Mutations in a nanobody modelled against a Bacteroidales stress-response A/B barrel protein

The binder covers a mostly helical surface of its target, a stress-response A/B barrel domain-containing protein from Bacteroidales, where charged side chains lie beside nonpolar ones. Every structure and effect described here is predicted, and none rests on a binding measurement.

Target sequence: MYRHIVLFKFRDDIDSLNREKAFLSFKEEIEALPAIIPTIKEIEVGKNKNESEVWDICLNSLFESLEDIKAYGLHPAHQEIAAKLKPLLTSRSCVDYKSWID

Starting nanobody (VHH) sequence: EVQLVESGGGVVQPGGSLRLSCAASGFTDSRYLYYWYRQAAGIERELIAAITSRGYPLYVDSVKGRFTISRDNSENTMYLQMNSLRAEDTGLYYCARGRAGVKARGRTTDFIDSWGQGTLVTVSS

Folding the sequences together gives this model.
């Protein structure tokens, strides 16, 4: 199986209330996607608690293949959710790796 | 476990409308989704729509544009507005609750922890 891991950083001008609102909406909407994108085996959005790092949000997901990760990225439901978060971000980083968990 | 009770089923002609209701004992836990499933005779229950605790809706393609899922947290009630009904929409409609963020491991509905009893929708001329 493959893990799809994404890190996000808010723009500095986004205040804490709007960061919290955006996080809760993103978490709730992303974690609903397995209902209609059955290739998502697990997905969780979490808030970074490591104060020595710059990242605000982590998306951690599990798929059977890299092709399923690509199809998820292109799915209209995912794109709608991502489009709402993107204007609030200054940085994004992503890795896809083969998980030892089958 | 929550208690879920559906209502609003009935007989309608093709092209008609119905509004289903699901009364629940609570809607505010963000770890859960609430669902509408339907079951035609001789087949497994199929997903129709889902809604999050904050009201974000999801639909399967076959009902997009015809059905609207909604919720009223002050009344602990979820709704399904069904428009432009077709004969293939006939079936027993269930509301359900399940965990967000996981797919069923080994069974299609293992993530569902509560089901209603169902309300019958018949679309016939």
């Amino acid at each position: 199986m493959y893990r799809h891991i994404v890190l996000f950083k808010f723009r500095d001008d986004i205040d804490s209330l709007n960061r919290e609102k955006a996080f809760l909406s993103f978490k709730e909407e992303i974690e609903a996607l397995p209902a209609i994108i059955p290739t998502i085996k697990e997905i969780e959005v979490g808030k970074n608690k490591n104060e020595s790092e710059v990242w605000d949000i982590c998306l951690n997901s599990l798929f059977e293949s890299l092709e399923d990760i690509k199809a998820y990225g292109l799915h209209p439901a995912h794109q709608e959710i991502a489009a709402k978060l993107k204007p609030l971000l200054t940085s994004r980083s992503c890795v896809d790796y083969k998980s030892w968990i089958d | 476990e929550v208690q879920l009770v559906e209502s609003g089923g009935g007989v309608v002609q093709p092209g008609g409308s119905l509004r289903l209701s699901c009364a629940a004992s609570g809607f505010t836990d963000s770890r859960y989704l609430y669902y509408w499933y339907r079951q035609a005779a001789g087949i497994e229950r199929e997903l129709i729509a889902a809604i999050t605790s904050r009201g974000y809706p999801l639909y399967v393609d076959s009902v997009k544009g015809r059905f609207t899922i909604s919720r009223d947290n002050s009344e602990n009630t979820m709704y399904l507005q069904m428009n432009s009904l077709r004969a293939e929409d006939t079936g027993l409609y269930y509301c359900a609750r399940g965990r967000a963020g996981v797919k069923a491991r080994g069974r299609t509905t293992d993530f569902i922890d509560s089901w209603g009893q169902g309300t019958l929708v018949t679309v016939s001329s």

Residues are numbered sequentially along each chain, without an antibody numbering scheme. At the start, binder residues Thr52, Ser53 and Arg54 of CDR2 gather around target Glu28, while binder Tyr56 and Leu58 rest on helical residues nearby. CDR3 makes backbone hydrogen bonds to target Glu31 and Lys41. Each variant is built from the running best, initially the starting design, and compared with it.

1. S53G with A100S gives a predicted gain, and both are carried forward. Binder Gly53 holds target Glu28 through its backbone, replacing the serine's hydrogen bond. In CDR3, binder Ser100 hydrogen-bonds to the backbone of target Glu31, a residue the alanine only leaned against. Binder Arg105 also gains a salt bridge to target Asp102, although it nears the like-charged target Arg3. The two mutations' contributions cannot be separated.

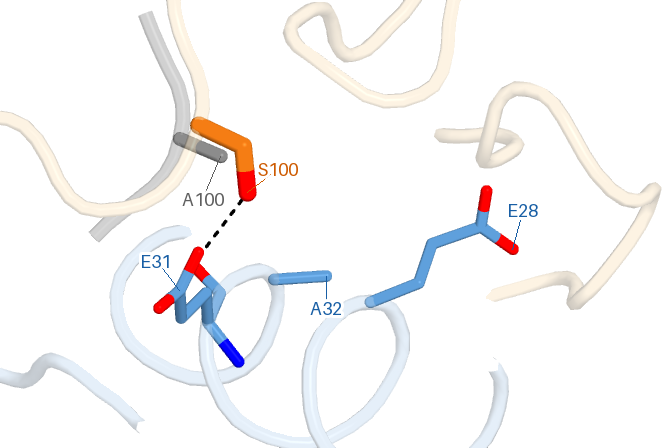
A100S beside target Glu28, Glu31 and Ala32, with the old side chain gray, the new one orange and target residues blue. Throughout, dashed lines are the polar contacts of just the one model drawn; some don't hold up in repeat predictions, and the text doesn't count them.

2. G53T with R54Y is predicted to be strongly deleterious, and neither is kept. Binder Thr53 adds a side-chain hydrogen bond to target Glu28, while binder Tyr54 retains the arginine's contacts with that glutamate and also reaches target Ser25. These contacts do not explain the loss, though removing a positive charge beside an acidic patch may contribute in this pose.

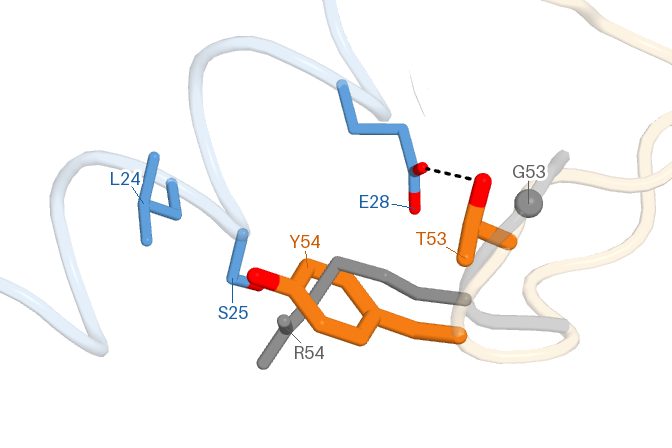
R54Y and G53T with target Leu24, Ser25 and Glu28.

3. With R54Y and A104V, predicted binding is reduced, so the running best stands. Binder Tyr54 meets target Glu28 much as arginine does. Binder Val104 keeps the backbone hydrogen bond to target Lys41 and adds contact with target Pro34. R54Y is common to this variant and the previous one, which suggests that it suits this background poorly, but no lost contact shows why.

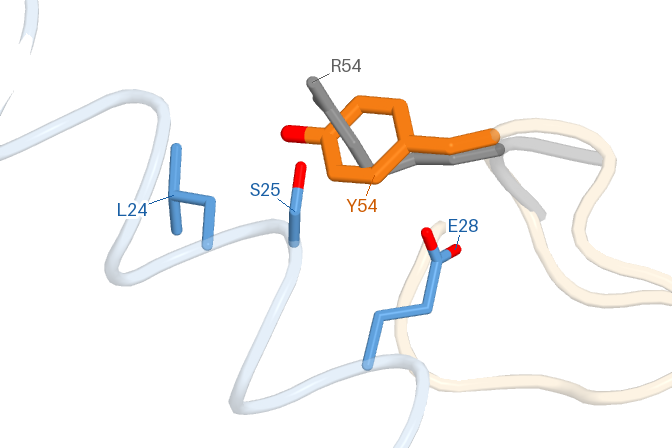
R54Y with target Leu24, Ser25 and Glu28.

4. G53T, G98H and A104V together are predicted to boost binding, and all three join the running best. The pose shifts, and binder residue 104 exchanges its backbone bond to target Lys41 for contact with target Ala32, Pro34 and Ala35, a nonpolar patch suited to valine. Binder Thr53 adds packing and a side-chain hydrogen bond at target Glu28, whereas binder His98 makes no lasting contact. Binder Lys64 pairs with target Glu80, and binder Gly101 releases target Glu31. The gain may belong to the new pose as a whole.

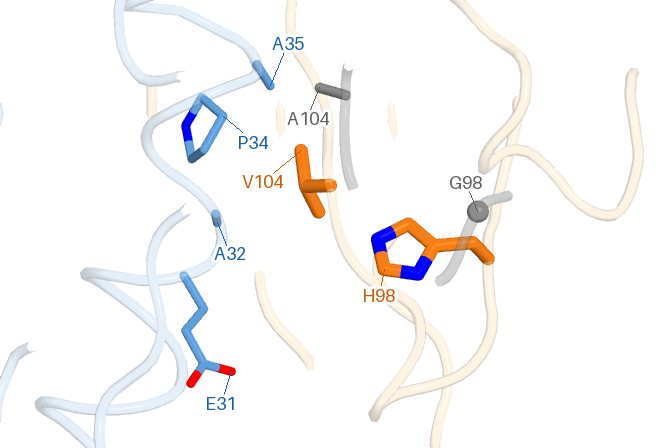
A104V and G98H with target Glu31, Ala32, Pro34 and Ala35, the old binder superposed on the new pose.

5. Y35R with G106Y produces a large predicted loss and is set aside. Binder Tyr35 in CDR1 only grazes target Ala35, as binder Gly106 in CDR3 does target Pro34 and Pro38. The variant cannot be placed reliably, so its contacts are unknown. A new charge near nonpolar surface, or a ring where the loop has little room, could be responsible.

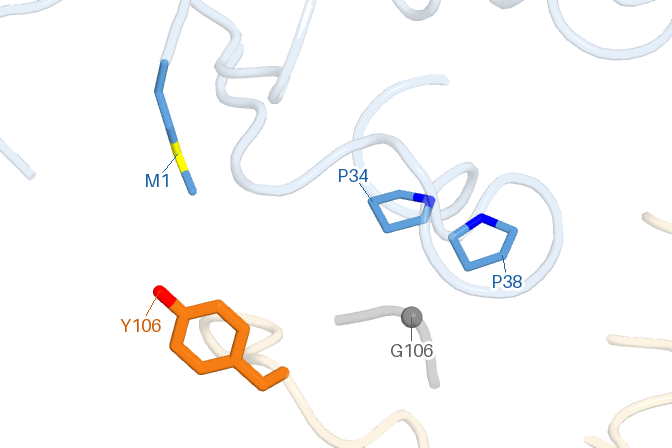
G106Y with target Met1, Pro34 and Pro38, the variant superposed on the earlier design's pose.

6. The combination of L33I, T53S and R107G is predicted to be harmful and is dropped. Binder Ser53 keeps both hydrogen bonds to target Glu28 but, lacking threonine's methyl group, loses the packing. Binder Gly107 gives up most of the arginine's contact with target Pro38. Binder Ile33 sits against target Glu28 and Glu31, yet this and new contacts elsewhere apparently fail to compensate.

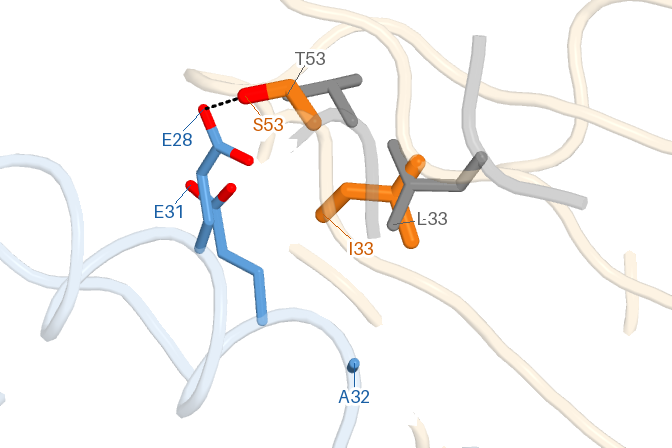
T53S and L33I with target Glu28, Glu31 and Ala32.

7. R54Y with R107G is predicted to be beneficial, and both are retained. In the shifted pose, binder Arg54 rests only on target Leu24. Tyrosine instead lies across target Ser25, Glu28 and Glu29, hydrogen-bonding to the Ser25 backbone and to Glu29. Binder Gly107 again leaves target Pro38 nearly untouched. The contrast with variants 2 and 3 suggests that the tyrosine's value depends on a pose that gives it these polar partners.

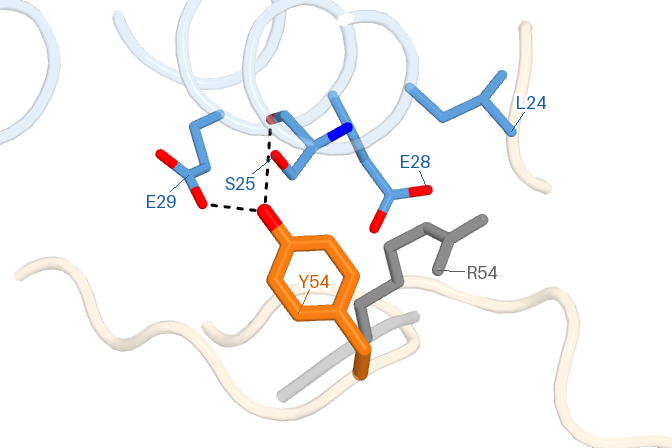
R54Y with target Leu24, Ser25, Glu28 and Glu29.

8. L33I with Y54R is predicted to diminish binding sharply, leaving the running best in place. Binder Arg54 merely brushes the helix, forfeiting the tyrosine's packing and both hydrogen bonds, and binder Ile33 has less contact with target Glu28 than leucine does. This fits a preference for a polar ring at position 54 in this pose, although the isoleucine may share the cost.

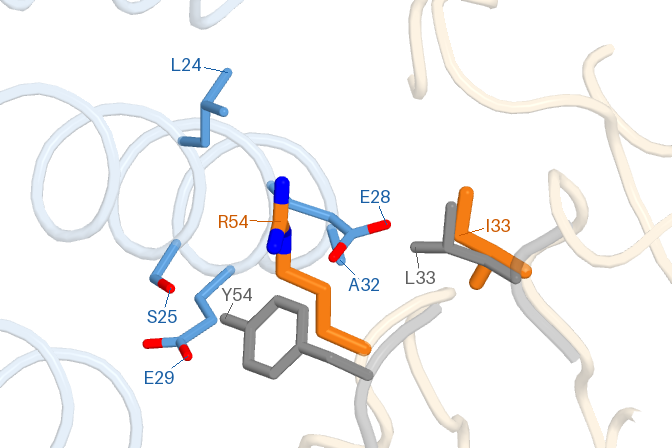
Y54R and L33I with target Leu24, Ser25, Glu28, Glu29 and Ala32.

9. For Y56R with Y59T, predicted binding is greatly reduced, and the pair is discarded. Binder Tyr56 spans target Glu29, Ile81 and Lys84. Arginine forms a salt bridge with Glu29, but leaves Ile81 and brings its positive charge close to Lys84, probably a poor exchange. Binder residue 59 loses only a marginal contact with target Ile36, while binder Leu58 comes away from target Ala32 and Leu33.

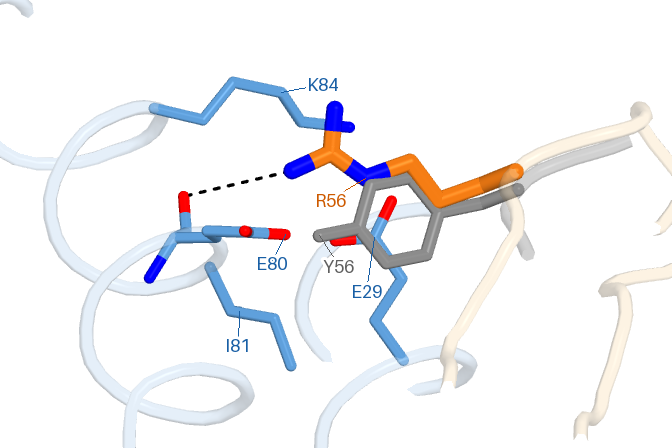
Y56R with target Glu29, Glu80, Ile81 and Lys84.

10. T52S with Y59D gives a predicted loss and is not carried forward. Binder Ser52 gains a hydrogen bond to target Glu29 but no longer rests on target Glu28. Binder Asp59 reaches target Pro76, Ala77 and Glu80, placing two carboxylates close together. That repulsion, along with the loss of binder Tyr54's hydrogen bonds, plausibly outweighs the added contact.

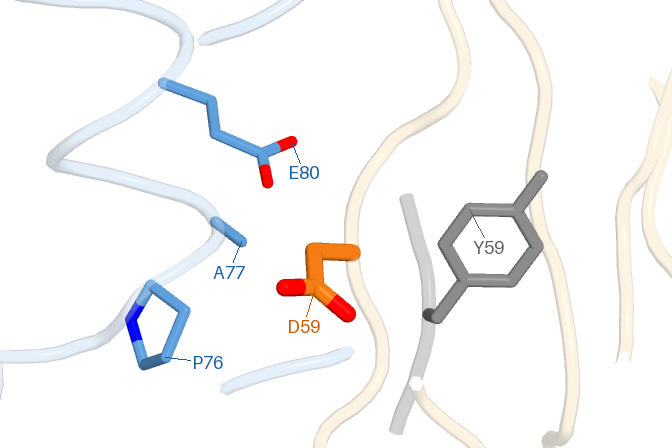
Y59D with target Pro76, Ala77 and Glu80, the old binder superposed on the new pose.

11. L33R with G106A is predicted to be very harmful, and neither is kept. Binder Arg33 adds a salt bridge to target Glu28, and binder Ala106 fits against target Pro34 and Pro38 more closely than glycine. Both look favorable locally, but binder Leu47, Ser100 and Lys103 lose contacts with target Ile36, Glu28 and Glu42, respectively. The larger side chains may disturb the surrounding fit.

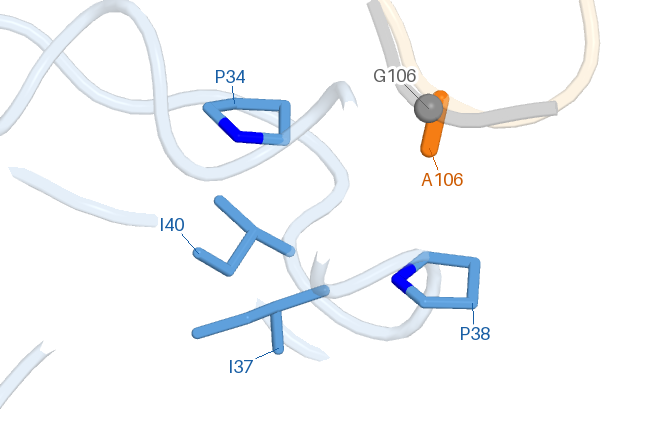
G106A with target Pro34, Ile37, Pro38 and Ile40.

12. L33M, Y35F and L58N together bring a large predicted loss, so the running best is unchanged. No dependable pose emerges for this variant. Binder Leu58 normally covers target Ala32, Leu33 and Ile36, a hydrophobic patch that asparagine would match poorly. That is a plausible cause, but the milder CDR1 mutations, near target Glu28 and Ala35, cannot be excluded.

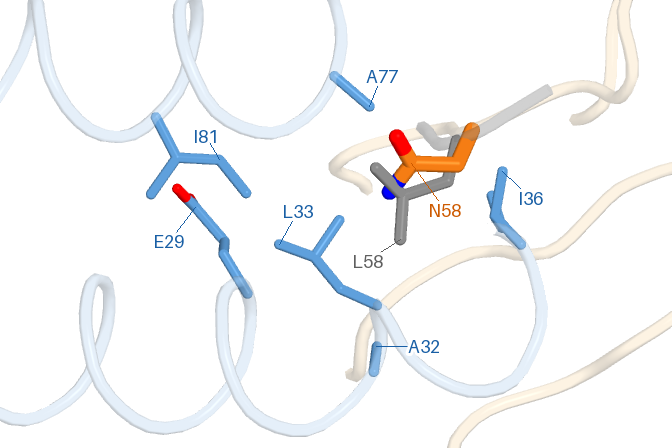
L58N with target Glu29, Ala32, Leu33, Ile36, Ala77 and Ile81.

13. With T52Y and K103R, predicted binding is much reduced, and both are dropped. Binder Tyr52 extends the threonine's contacts to target Ala32, but its bulk appears to displace its neighbors: binder Thr53 loses its side-chain hold on target Glu28, and binder Tyr54 its hydrogen bond to target Ser25. Binder Arg103, though still positive, does not reproduce the lysine's salt bridge to target Glu42.

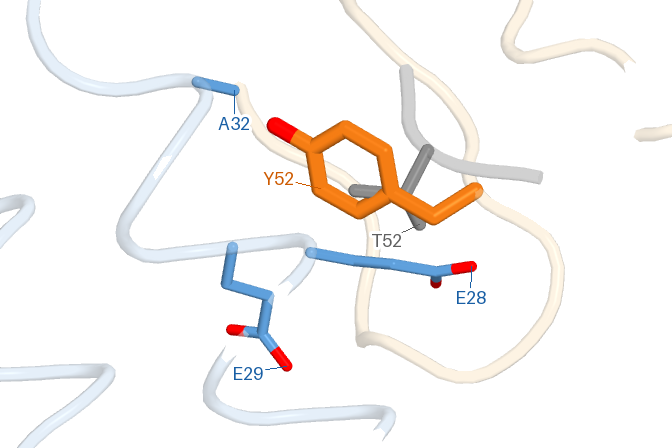
T52Y with target Glu28, Glu29 and Ala32.

14. T53E with Y59V is predicted to be highly deleterious and is set aside. Binder Glu53 replaces two hydrogen bonds and close packing at target Glu28 with an opposing negative side chain, and neighboring contacts rearrange. Binder Val59 skims target Ile36 just as tyrosine does, so lost bonding and charge repulsion at position 53 are the likelier cause.

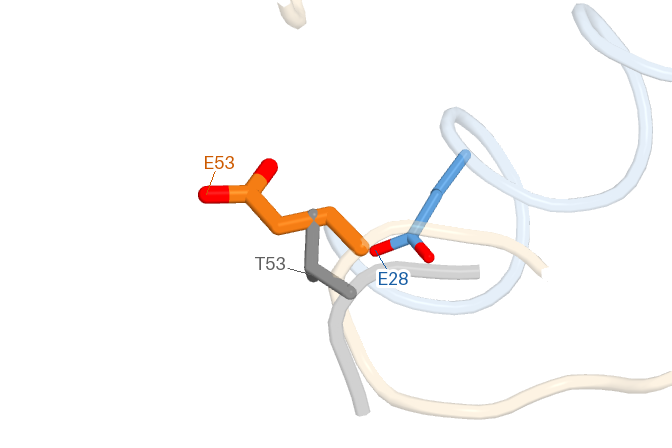
T53E with target Glu28.

15. S30D with L33I is predicted to diminish binding, and the running best stands. Binder residue 30 in CDR1 has no persistent target contact in either form, and binder Ile33 rests on target Glu28 as leucine does. The contacts therefore offer no explanation. All three variants containing L33I show predicted losses, but none tests it alone.

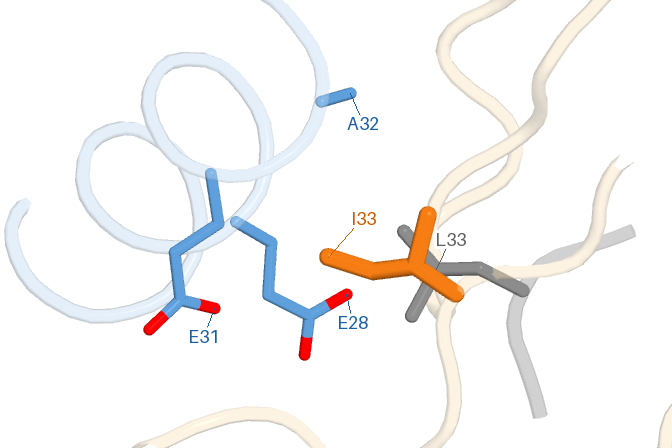
L33I with target Glu28, Glu31 and Ala32.

16. With D29F and Y54H, predicted binding is improved, and both are kept. Binder His54 preserves the ring packing across target Ser25, Glu28 and Glu29. It gives up the bond to the Ser25 backbone but hydrogen-bonds to both glutamates, which suits an imidazole. Binder Tyr56 gains a hydrogen bond to target Glu80 as binder Lys64 loses its salt bridge there, and binder Lys103 pairs with target Glu44. Binder Phe29, like the aspartate, makes no stable contact, though it may act indirectly.

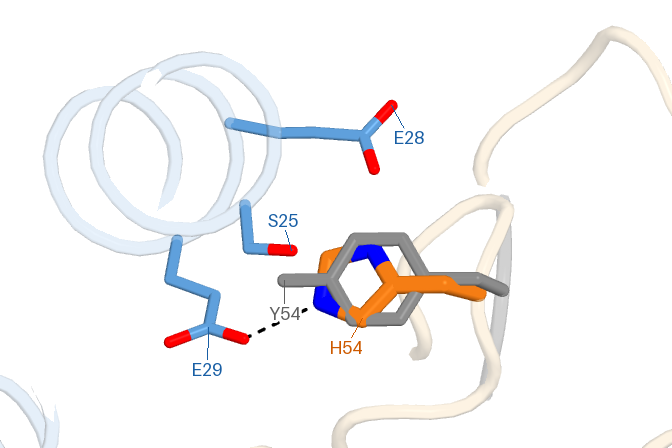
Y54H with target Ser25, Glu28 and Glu29.

Variant 16 is the best design overall, with a large predicted gain over the start and a confidently modelled interface. It differs from the start by D29F, S53T, R54H, G98H, A100S, A104V and R107G.

Final nanobody sequence: EVQLVESGGGVVQPGGSLRLSCAASGFTFSRYLYYWYRQAAGIERELIAAITTHGYPLYVDSVKGRFTISRDNSENTMYLQMNSLRAEDTGLYYCARHRSGVKVRGGTTDFIDSWGQGTLVTVSS

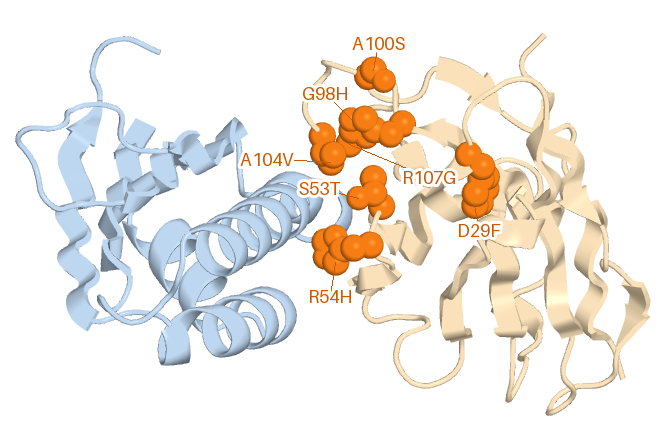
The whole final complex, with the target pale blue, the binder pale orange and side chains that differ from the start shown as orange spheres.

Because every variant combines mutations, preferences at single positions remain inferences. The predictions favor a CDR2 that meets target Glu28 and Glu29 with close packing and hydrogen bonds: compact threonines at binder positions 52 and 53 and, in the final pose, a polar ring at 54, histidine in the best design. They also favor binder Tyr56 reaching from target Glu29 to Glu80, Ile81 and Lys84, binder Leu58 on target Ala32, Leu33 and Ile36, and binder Leu33 against target Glu28.

In CDR3, the favored arrangement has a small hydrophobic side chain, binder Val104, on target Ala32, Pro34 and Ala35. Binder Gly106 bonds to the backbone of target Pro34, and binder Lys103 supplies a positive charge for target Glu44. Binder framework residues Leu47 and Val60 complete the nonpolar cover of target Ala35 and Ile36.

The predictions disfavor acidic residues at binder positions 53 and 59, arginine at 33, 35 or 56, added bulk at 52 or 106, and a polar residue at 58. A new salt bridge does not appear to pay for itself when the packing around it is lost.